# A minibinder against an ANR family transcriptional regulator from Sodalis

Target sequence, possibly one domain of the protein: MTRSLYSHIARSAAIHENAGSLTQAANLWRQANELAVLKANLDWTSHRAHVCEARLSLAAKAARVRNGGNISHLTNSVI

Starting binder: NNSSHDSLALRLAKAALKVARDNGIEPALIRPLEEMVEELEAGDSEEQRQEALDFLESIPPEVMSPSLIAQVEREAEAMQ

Predicted structure:
């Protein structure tokens, strides 16, 4: 089956997103966005990239809290 | 009148929109589906039709389940 480059990239983006590989998924959605012709696909791929990036930002924030980016006691020990 | 000119891609896009609306799928998918139907109704090329089919294949299962995708295919066949 012969498919467009857009098709390969967008399918890969969806697979990585479903697997939780959000950095790669966001990158692939942005690559798909550069290839899209239909306005619907421009909007969809931009939205999916944003969703993946937002999830990454939330996960990074949670990791900083868990790793001692939290409050007073840990801050005192770091000085 | 001349609705018999709907391509497979247009029928699938219309069916996907109907199924998504009927099943309360998020607006973030509904809006692109509405845009796709509008774009394909305004006139489409084979490349745009293929890109529309590629869009439907790219929908993550957490957004639209495989059983709903199968229903989209059945609805599109019913439109022929």
């Amino acid at each position: 089956m012969t498919r467009s480059l857009y098709s390969h990239i967008a399918r890969s983006a969806a697979i990585h997103e479903n697997a939780g590989s959000l950095t790669q998924a966001a990158n692939l959605w942005r690559q798909a966005n550069e290839l899209a012709v239909l306005k619907a696909n421009l909007d969809w791929t931009s939205h999916r990239a944003h969703v993946c990036e937002a999830r990454l930002s939330l996960a990074a924030k949670a990791a900083r809290v868990r790793n001692g980016g939290n409050i007073s006691h840990l801050t005192n020990s770091v000085i | 009148n001349n609705s018999s000119h709907d391509s497979l891609a247009l029928r699938l896009a219309k069916a996907a929109l109907k199924v998504a609306r009927d099943n309360g799928i998020e607006p973030a998918l509904i809006r692109p589906l509405e845009e796709m139907v509008e774009e394909l109704e305004a006139g489409d090329s084979e490349e745009q039709r293929q890109e529309a089919l590629d869009f439907l294949e790219s929908i993550p299962p957490e957004v639209m389940s495989p059983s709903l995708i199968a229903q989209v295919e059945r609805e599109a066949e019913a439109m022929q």

The site lay mostly on the target's helices. It included the aromatic Tyr6, Trp29 and Trp44, charged residues such as Arg3, Glu17, Asp43 and Arg48, and a nonpolar loop of Ala36, Val37 and Leu38. All structures and outcomes here came from computational prediction, and none from experiment.

Each round mutated the best binder so far, called the baseline. The starting binder had no reliably predicted placement on the target.

## The binder's second and third helices

Round 1 changed alanine 42 to lysine in the second helix and was expected to leave affinity about the same. Neither version settled into a credible complex, so there were no contacts to compare. The starting binder remained the baseline.

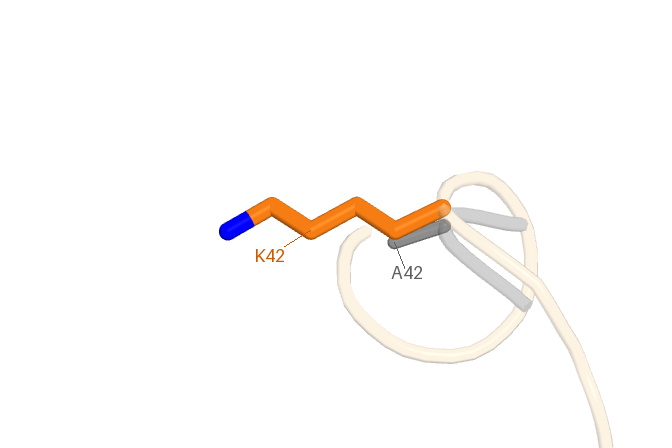
Alanine 42 to lysine, with the old side chain gray and the new one orange; target residues, blue in these close-ups, are too distant to appear. The close-ups each come from a single predicted structure, whose polar contacts are dashed; the text goes by what most predictions agree on, which may be fewer bonds.

Round 2 combined methionine 36 to leucine with leucine 53 to glutamate, a pair expected to enhance affinity. The binder now took a defined position, with Leu36 of its second helix against target Ala40. Glu53, in the third helix, made no consistent target contact. Leucine may have supplied a compact nonpolar surface, but the two effects could not be separated. Both mutations entered the baseline.

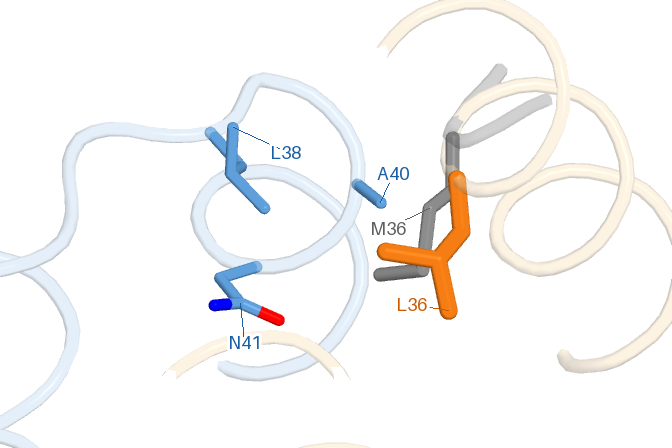
Methionine 36 to leucine, beside target Leu38, Ala40 and Asn41.

In round 3, phenylalanine 55 to valine was expected to reduce affinity sharply. The ring had rested on target Trp44 from the third helix, and with valine the complex could no longer be placed with confidence. A short, branched side chain probably could not cover the broad indole surface. Phenylalanine stayed.

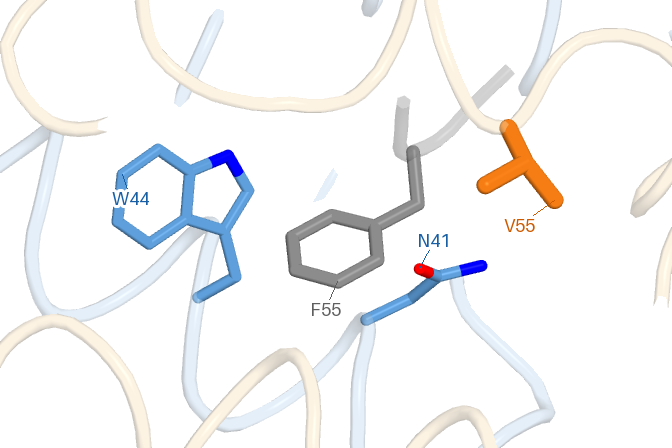
Phenylalanine 55 to valine, overlaid on the earlier pose, with target Asn41 and Trp44.

Round 4 introduced leucine 10 to methionine, proline 32 to isoleucine and glutamate 62 to asparagine. Together they were expected to enhance affinity, and all were kept. Position 10, in the first helix, had no lasting target contact in either form. Ile32 retained proline's packing on target Ala40 and Trp44 and also reached Asp43. In the loop after the third helix, Asn62 gave up a salt bridge to target Arg55 but removed a negative charge near target Glu17.

Elsewhere, binder Glu26 gained a hydrogen bond to target His47 and a salt bridge to Arg48. Binder Pro60 reached target Ala14, while binder Glu35 left target Ala40. Fuller packing and less repulsion were plausible causes, though no mutation could be credited alone.

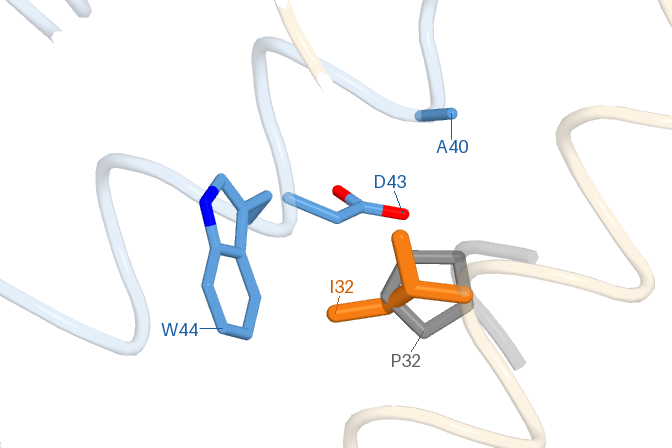
Proline 32 to isoleucine, with target Ala40, Asp43 and Trp44.

Glutamate 51 to arginine and proline 60 to valine, paired in round 5, were expected to reduce affinity greatly. Glu51, in the third helix, had packed on target Val37 and Leu38 and hydrogen-bonded to their backbone and to Asn41. Pro60 had lain against target Ala14 and Trp44. The variant lacked a dependable pose and was dropped, leaving open which mutation was responsible.

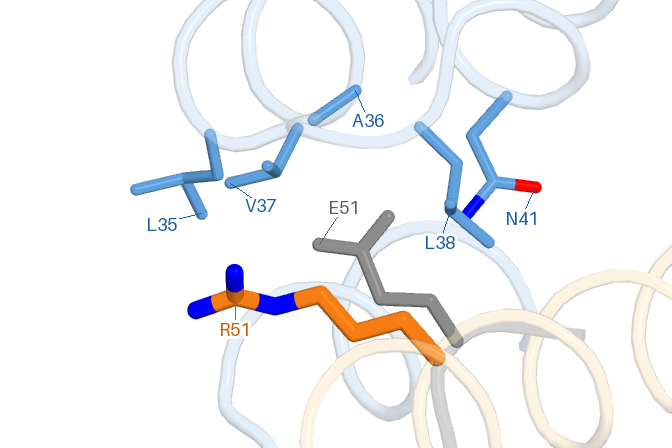
Glutamate 51 to arginine, with target Leu35 through Leu38 and Asn41.

## The edge at target Lys39 and Asp43

Round 6, glutamate 35 to isoleucine, brought no appreciable change in expected affinity. This second-helix glutamate had formed a salt bridge with target Lys39 while lying near the like-charged Asp43. Isoleucine exchanged both interactions for packing on Lys39 and Ala40, apparently an even trade. The baseline stood.

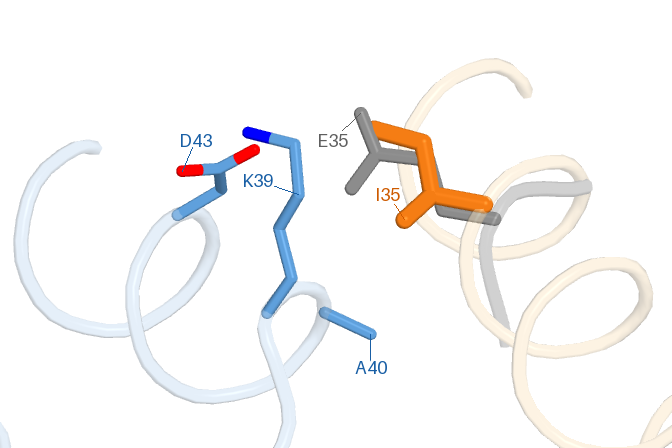
Glutamate 35 to isoleucine, facing target Lys39, Ala40 and Asp43.

Round 7 changed glutamate 35 to aspartate, which was expected to reduce affinity. Shorter by a methylene group, aspartate lost the bridge to target Lys39 yet remained close to Asp43. It seemed to keep the cost of the charge without the benefit, and was discarded.

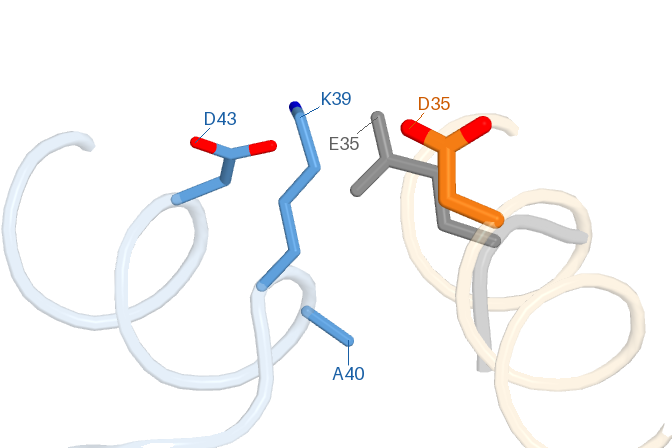
Glutamate 35 to aspartate, with target Lys39, Ala40 and Asp43.

## Around target Trp44

For round 8, valine 63 to phenylalanine, a large reduction in affinity was expected. This loop valine had only grazed target Trp44 and Arg48. Phenylalanine packed on both, but binder Pro61 lost its contact with target Asn18. The bulky ring may have displaced the loop, and valine was retained.

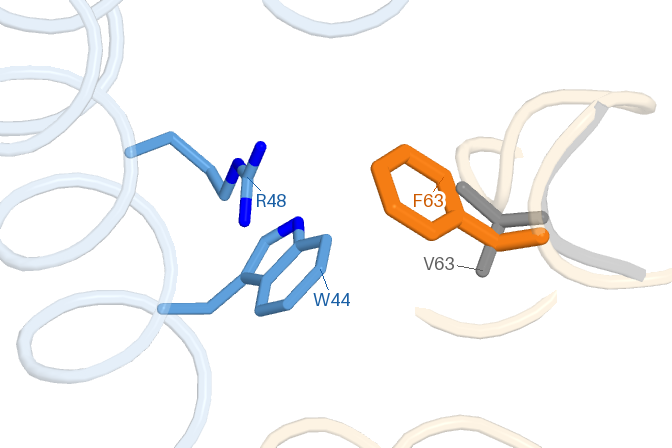
Valine 63 to phenylalanine, with the old binder overlaid on the new pose, near target Trp44 and Arg48.

Phenylalanine 55 to tyrosine, in round 9, left expected affinity essentially unchanged and was not adopted. Tyrosine still covered target Trp44 and also touched Asn41, while neighboring contacts of the third helix rearranged. Set beside the valine result, this suggested that the aromatic ring mattered and a hydroxyl was merely tolerated.

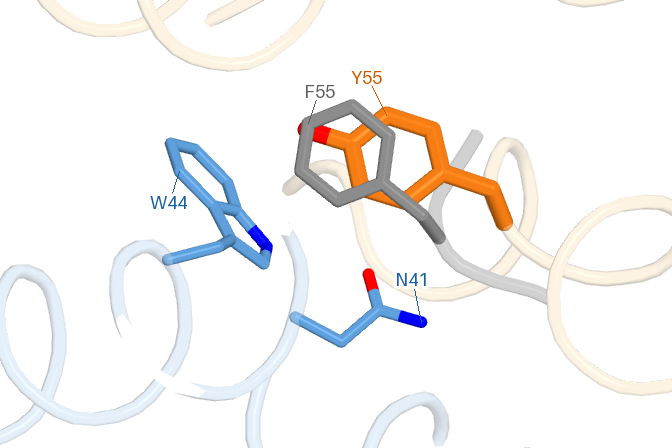
Phenylalanine 55 to tyrosine, beside target Asn41 and Trp44.

## The third helix and its flanking loops

Round 10 joined glutamate 26 to isoleucine with glutamate 51 to lysine, and expected affinity held about level. Ile26, in the loop before the second helix, lost the polar bonds to target His47 and Arg48. Lys51 still packed on target Val37 and Leu38 and bonded to Asn41 through its own backbone, but glutamate's other hydrogen bonds disappeared. Those bonds thus appeared dispensable in this combination. Neither mutation was kept.

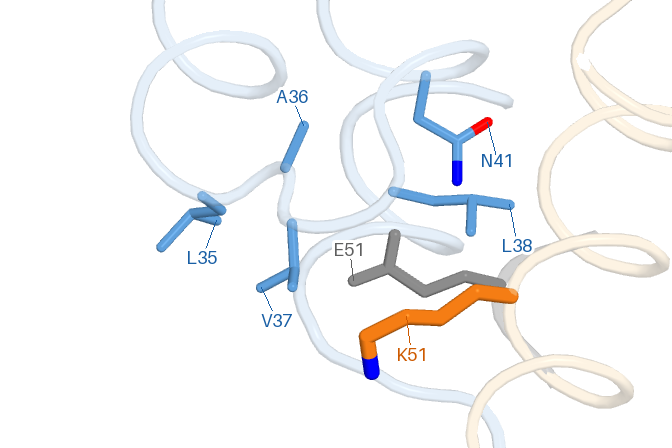
Glutamate 51 to lysine, with target Leu35 through Leu38 and Asn41.

In round 11, glutamate 47 to leucine was expected to make little difference to affinity. The third-helix glutamate had only brushed target Val37, and leucine found no stable partner, so there seemed to be little contact to lose. The baseline was unchanged.

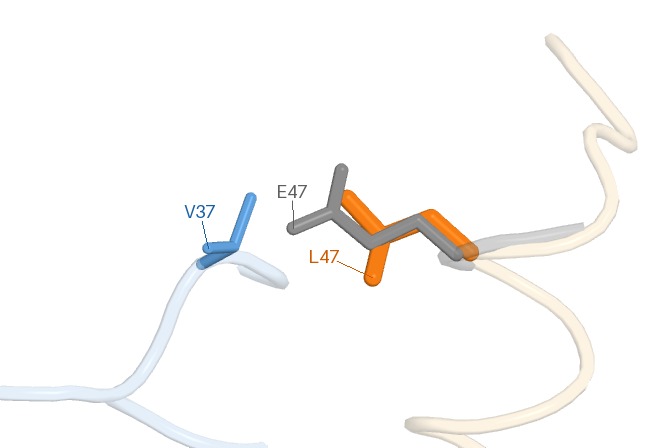
Glutamate 47 to leucine, near target Val37.

Round 12 changed glutamate 57 to glycine and was expected to enhance affinity greatly. This third-helix position lost a salt bridge to target Arg3 and packing on Arg11, leaving only faint contact with Arg11 and Ala14. However, binder Asp54 moved its packing from target Tyr6 to Arg3, and binder Glu51 packed on target Tyr6 and Asn41, giving up its backbone bond to the latter. Removing the side chain may have let the helix seat better. This became the baseline.

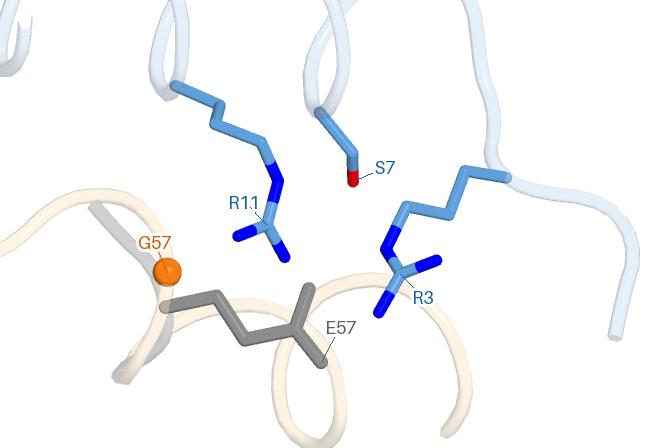
Glutamate 57 to glycine, with target Arg3, Ser7 and Arg11.

A steep reduction in affinity was expected from round 13, glutamate 47 to aspartate. In this baseline Glu47 packed on target Val37, and aspartate did not. Binder Glu51 and Asp54 also lost the packing gained in round 12, despite forming other contacts. Leucine had missed Val37 harmlessly in the earlier baseline, so the wider shift, perhaps reflecting aspartate's poorer fit in helices, was a likelier cause. Glutamate stayed.

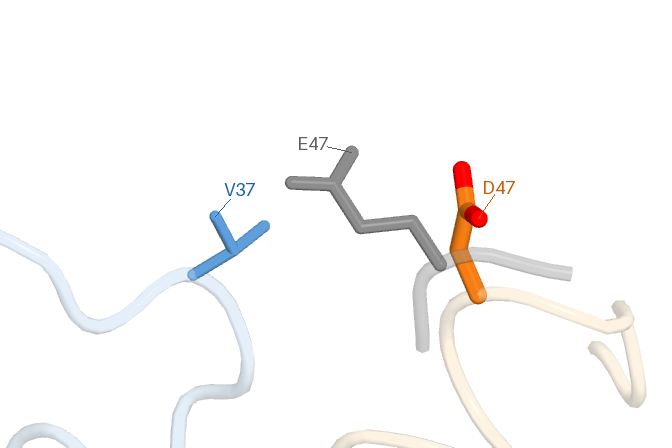
Glutamate 47 to aspartate, near target Val37.

## The margins of the interface

Round 14 paired glutamate 35 to isoleucine with proline 61 to glycine, a combination expected to reduce affinity. Ile35 added packing on target Lys39 and removed the charge near Asp43, but Gly61 scarcely reached target Asn18, where proline had packed. Binder Asp54 lost contact with target Arg3 and Ser7, as did binder Ser58 with target Ala10. Isoleucine's earlier neutrality pointed tentatively to the glycine. Both were dropped.

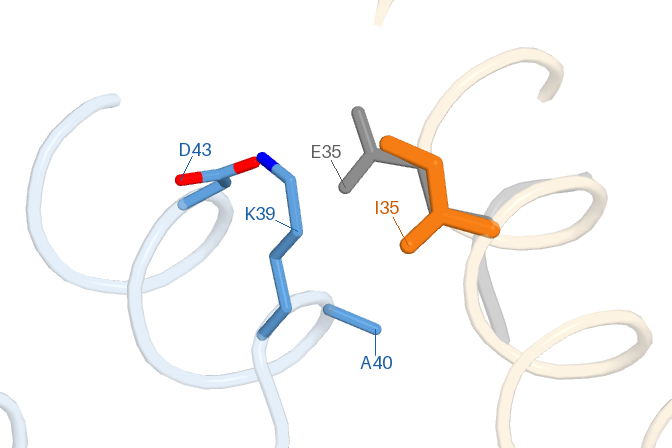
Glutamate 35 to isoleucine, with target Lys39, Ala40 and Asp43.

In round 15, glutamate 35 to isoleucine with alanine 52 to lysine was expected to reduce affinity. Ile35 again packed on target Lys39 and Ala40. Ala52, in the third helix, had lightly touched target Leu38, whereas lysine had no regular contact. So small a change did not clearly explain the result, and the pair was set aside.

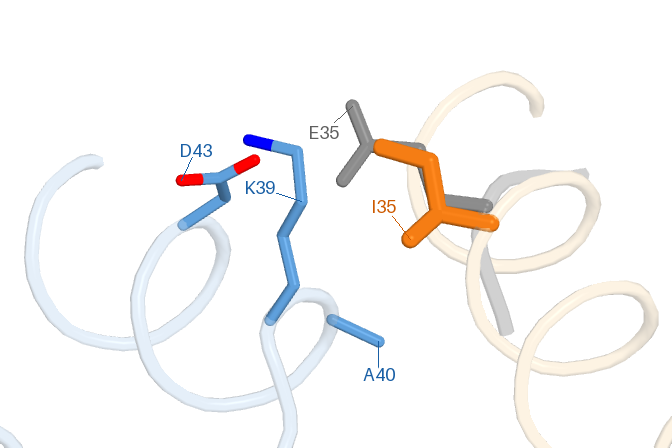
Glutamate 35 to isoleucine, alongside target Lys39, Ala40 and Asp43.

Glycine 43 to methionine, in round 16, lowered the expected affinity. Glycine, in the loop between the second and third helices, had no persistent target contact. Methionine packed on target Leu38, but binder Gln48 lost that same partner, and binder Glu51 lost its packing on target Tyr6 and its bond to the Val37 backbone. The new contact apparently displaced more useful ones, so glycine remained.

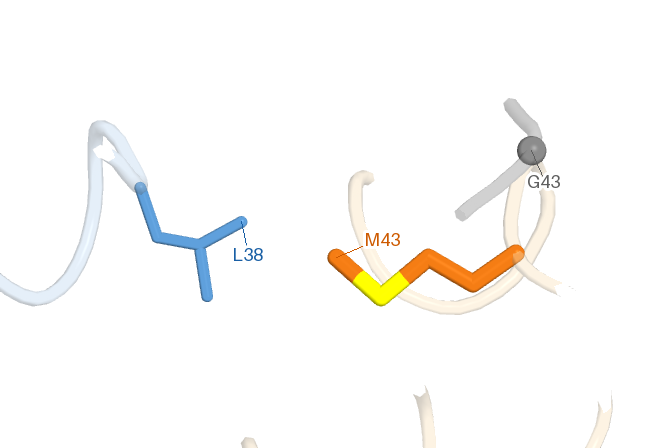
Glycine 43 to methionine, beside target Leu38.

Round 17 made proline 61 to glycine alone, which was expected to reduce affinity severely. Packing on target Asn18 faded, and binder Glu51 stopped packing on target Asn41. Proline probably provided both a contact surface and loop rigidity, and it was retained. The contacts did not explain why the loss was milder alongside Ile35.

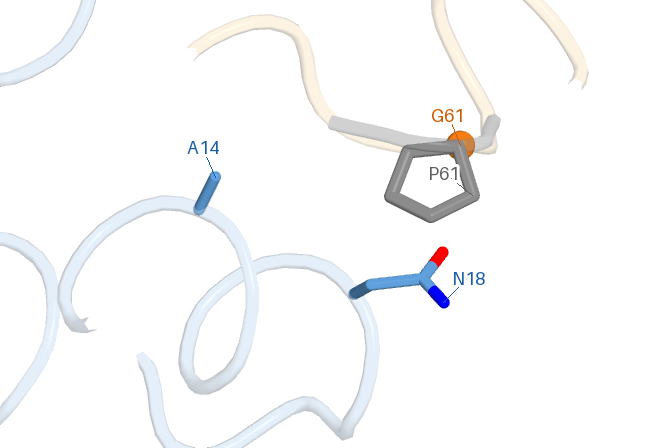
Proline 61 to glycine, with target Ala14 and Asn18.

## What the target favored

The best design came from round 12. It carried Met10, Ile32, Leu36, Glu53, Gly57 and Asn62, with a confidently modelled interface and far higher expected affinity than the start.

Final binder: NNSSHDSLAMRLAKAALKVARDNGIEPALIRILEELVEELEAGDSEEQRQEAEDFLGSIPPNVMSPSLIAQVEREAEAMQ

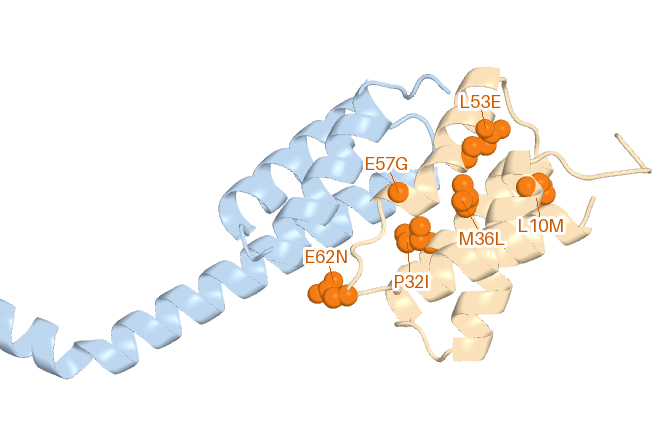
The final complex, with the target pale blue, the binder pale orange and side chains that differ from the start as orange spheres.

The predictions favored a nonpolar center around target Trp44 and Ala40. An aromatic ring at binder position 55, either phenylalanine or tyrosine, covered Trp44, joined by binder Leu29, Ile32 and Pro60, while binder Leu36 lay on Ala40. Binder Glu51 lay along target Val37 and Leu38, although lysine was tolerated there in one pairing. Binder Asp54 and Ser58 supplied polar bonds to target Arg3, Ser7 and Trp44.

Around that center, the predictions favored glycine at binder positions 43 and 57, proline at 61 against target Asn18, and the modest valine at 63. They disfavored aspartate at 35 or 47, valine at 55, glycine at 61, and added bulk at 43 or 63, where a new contact came at the expense of established ones.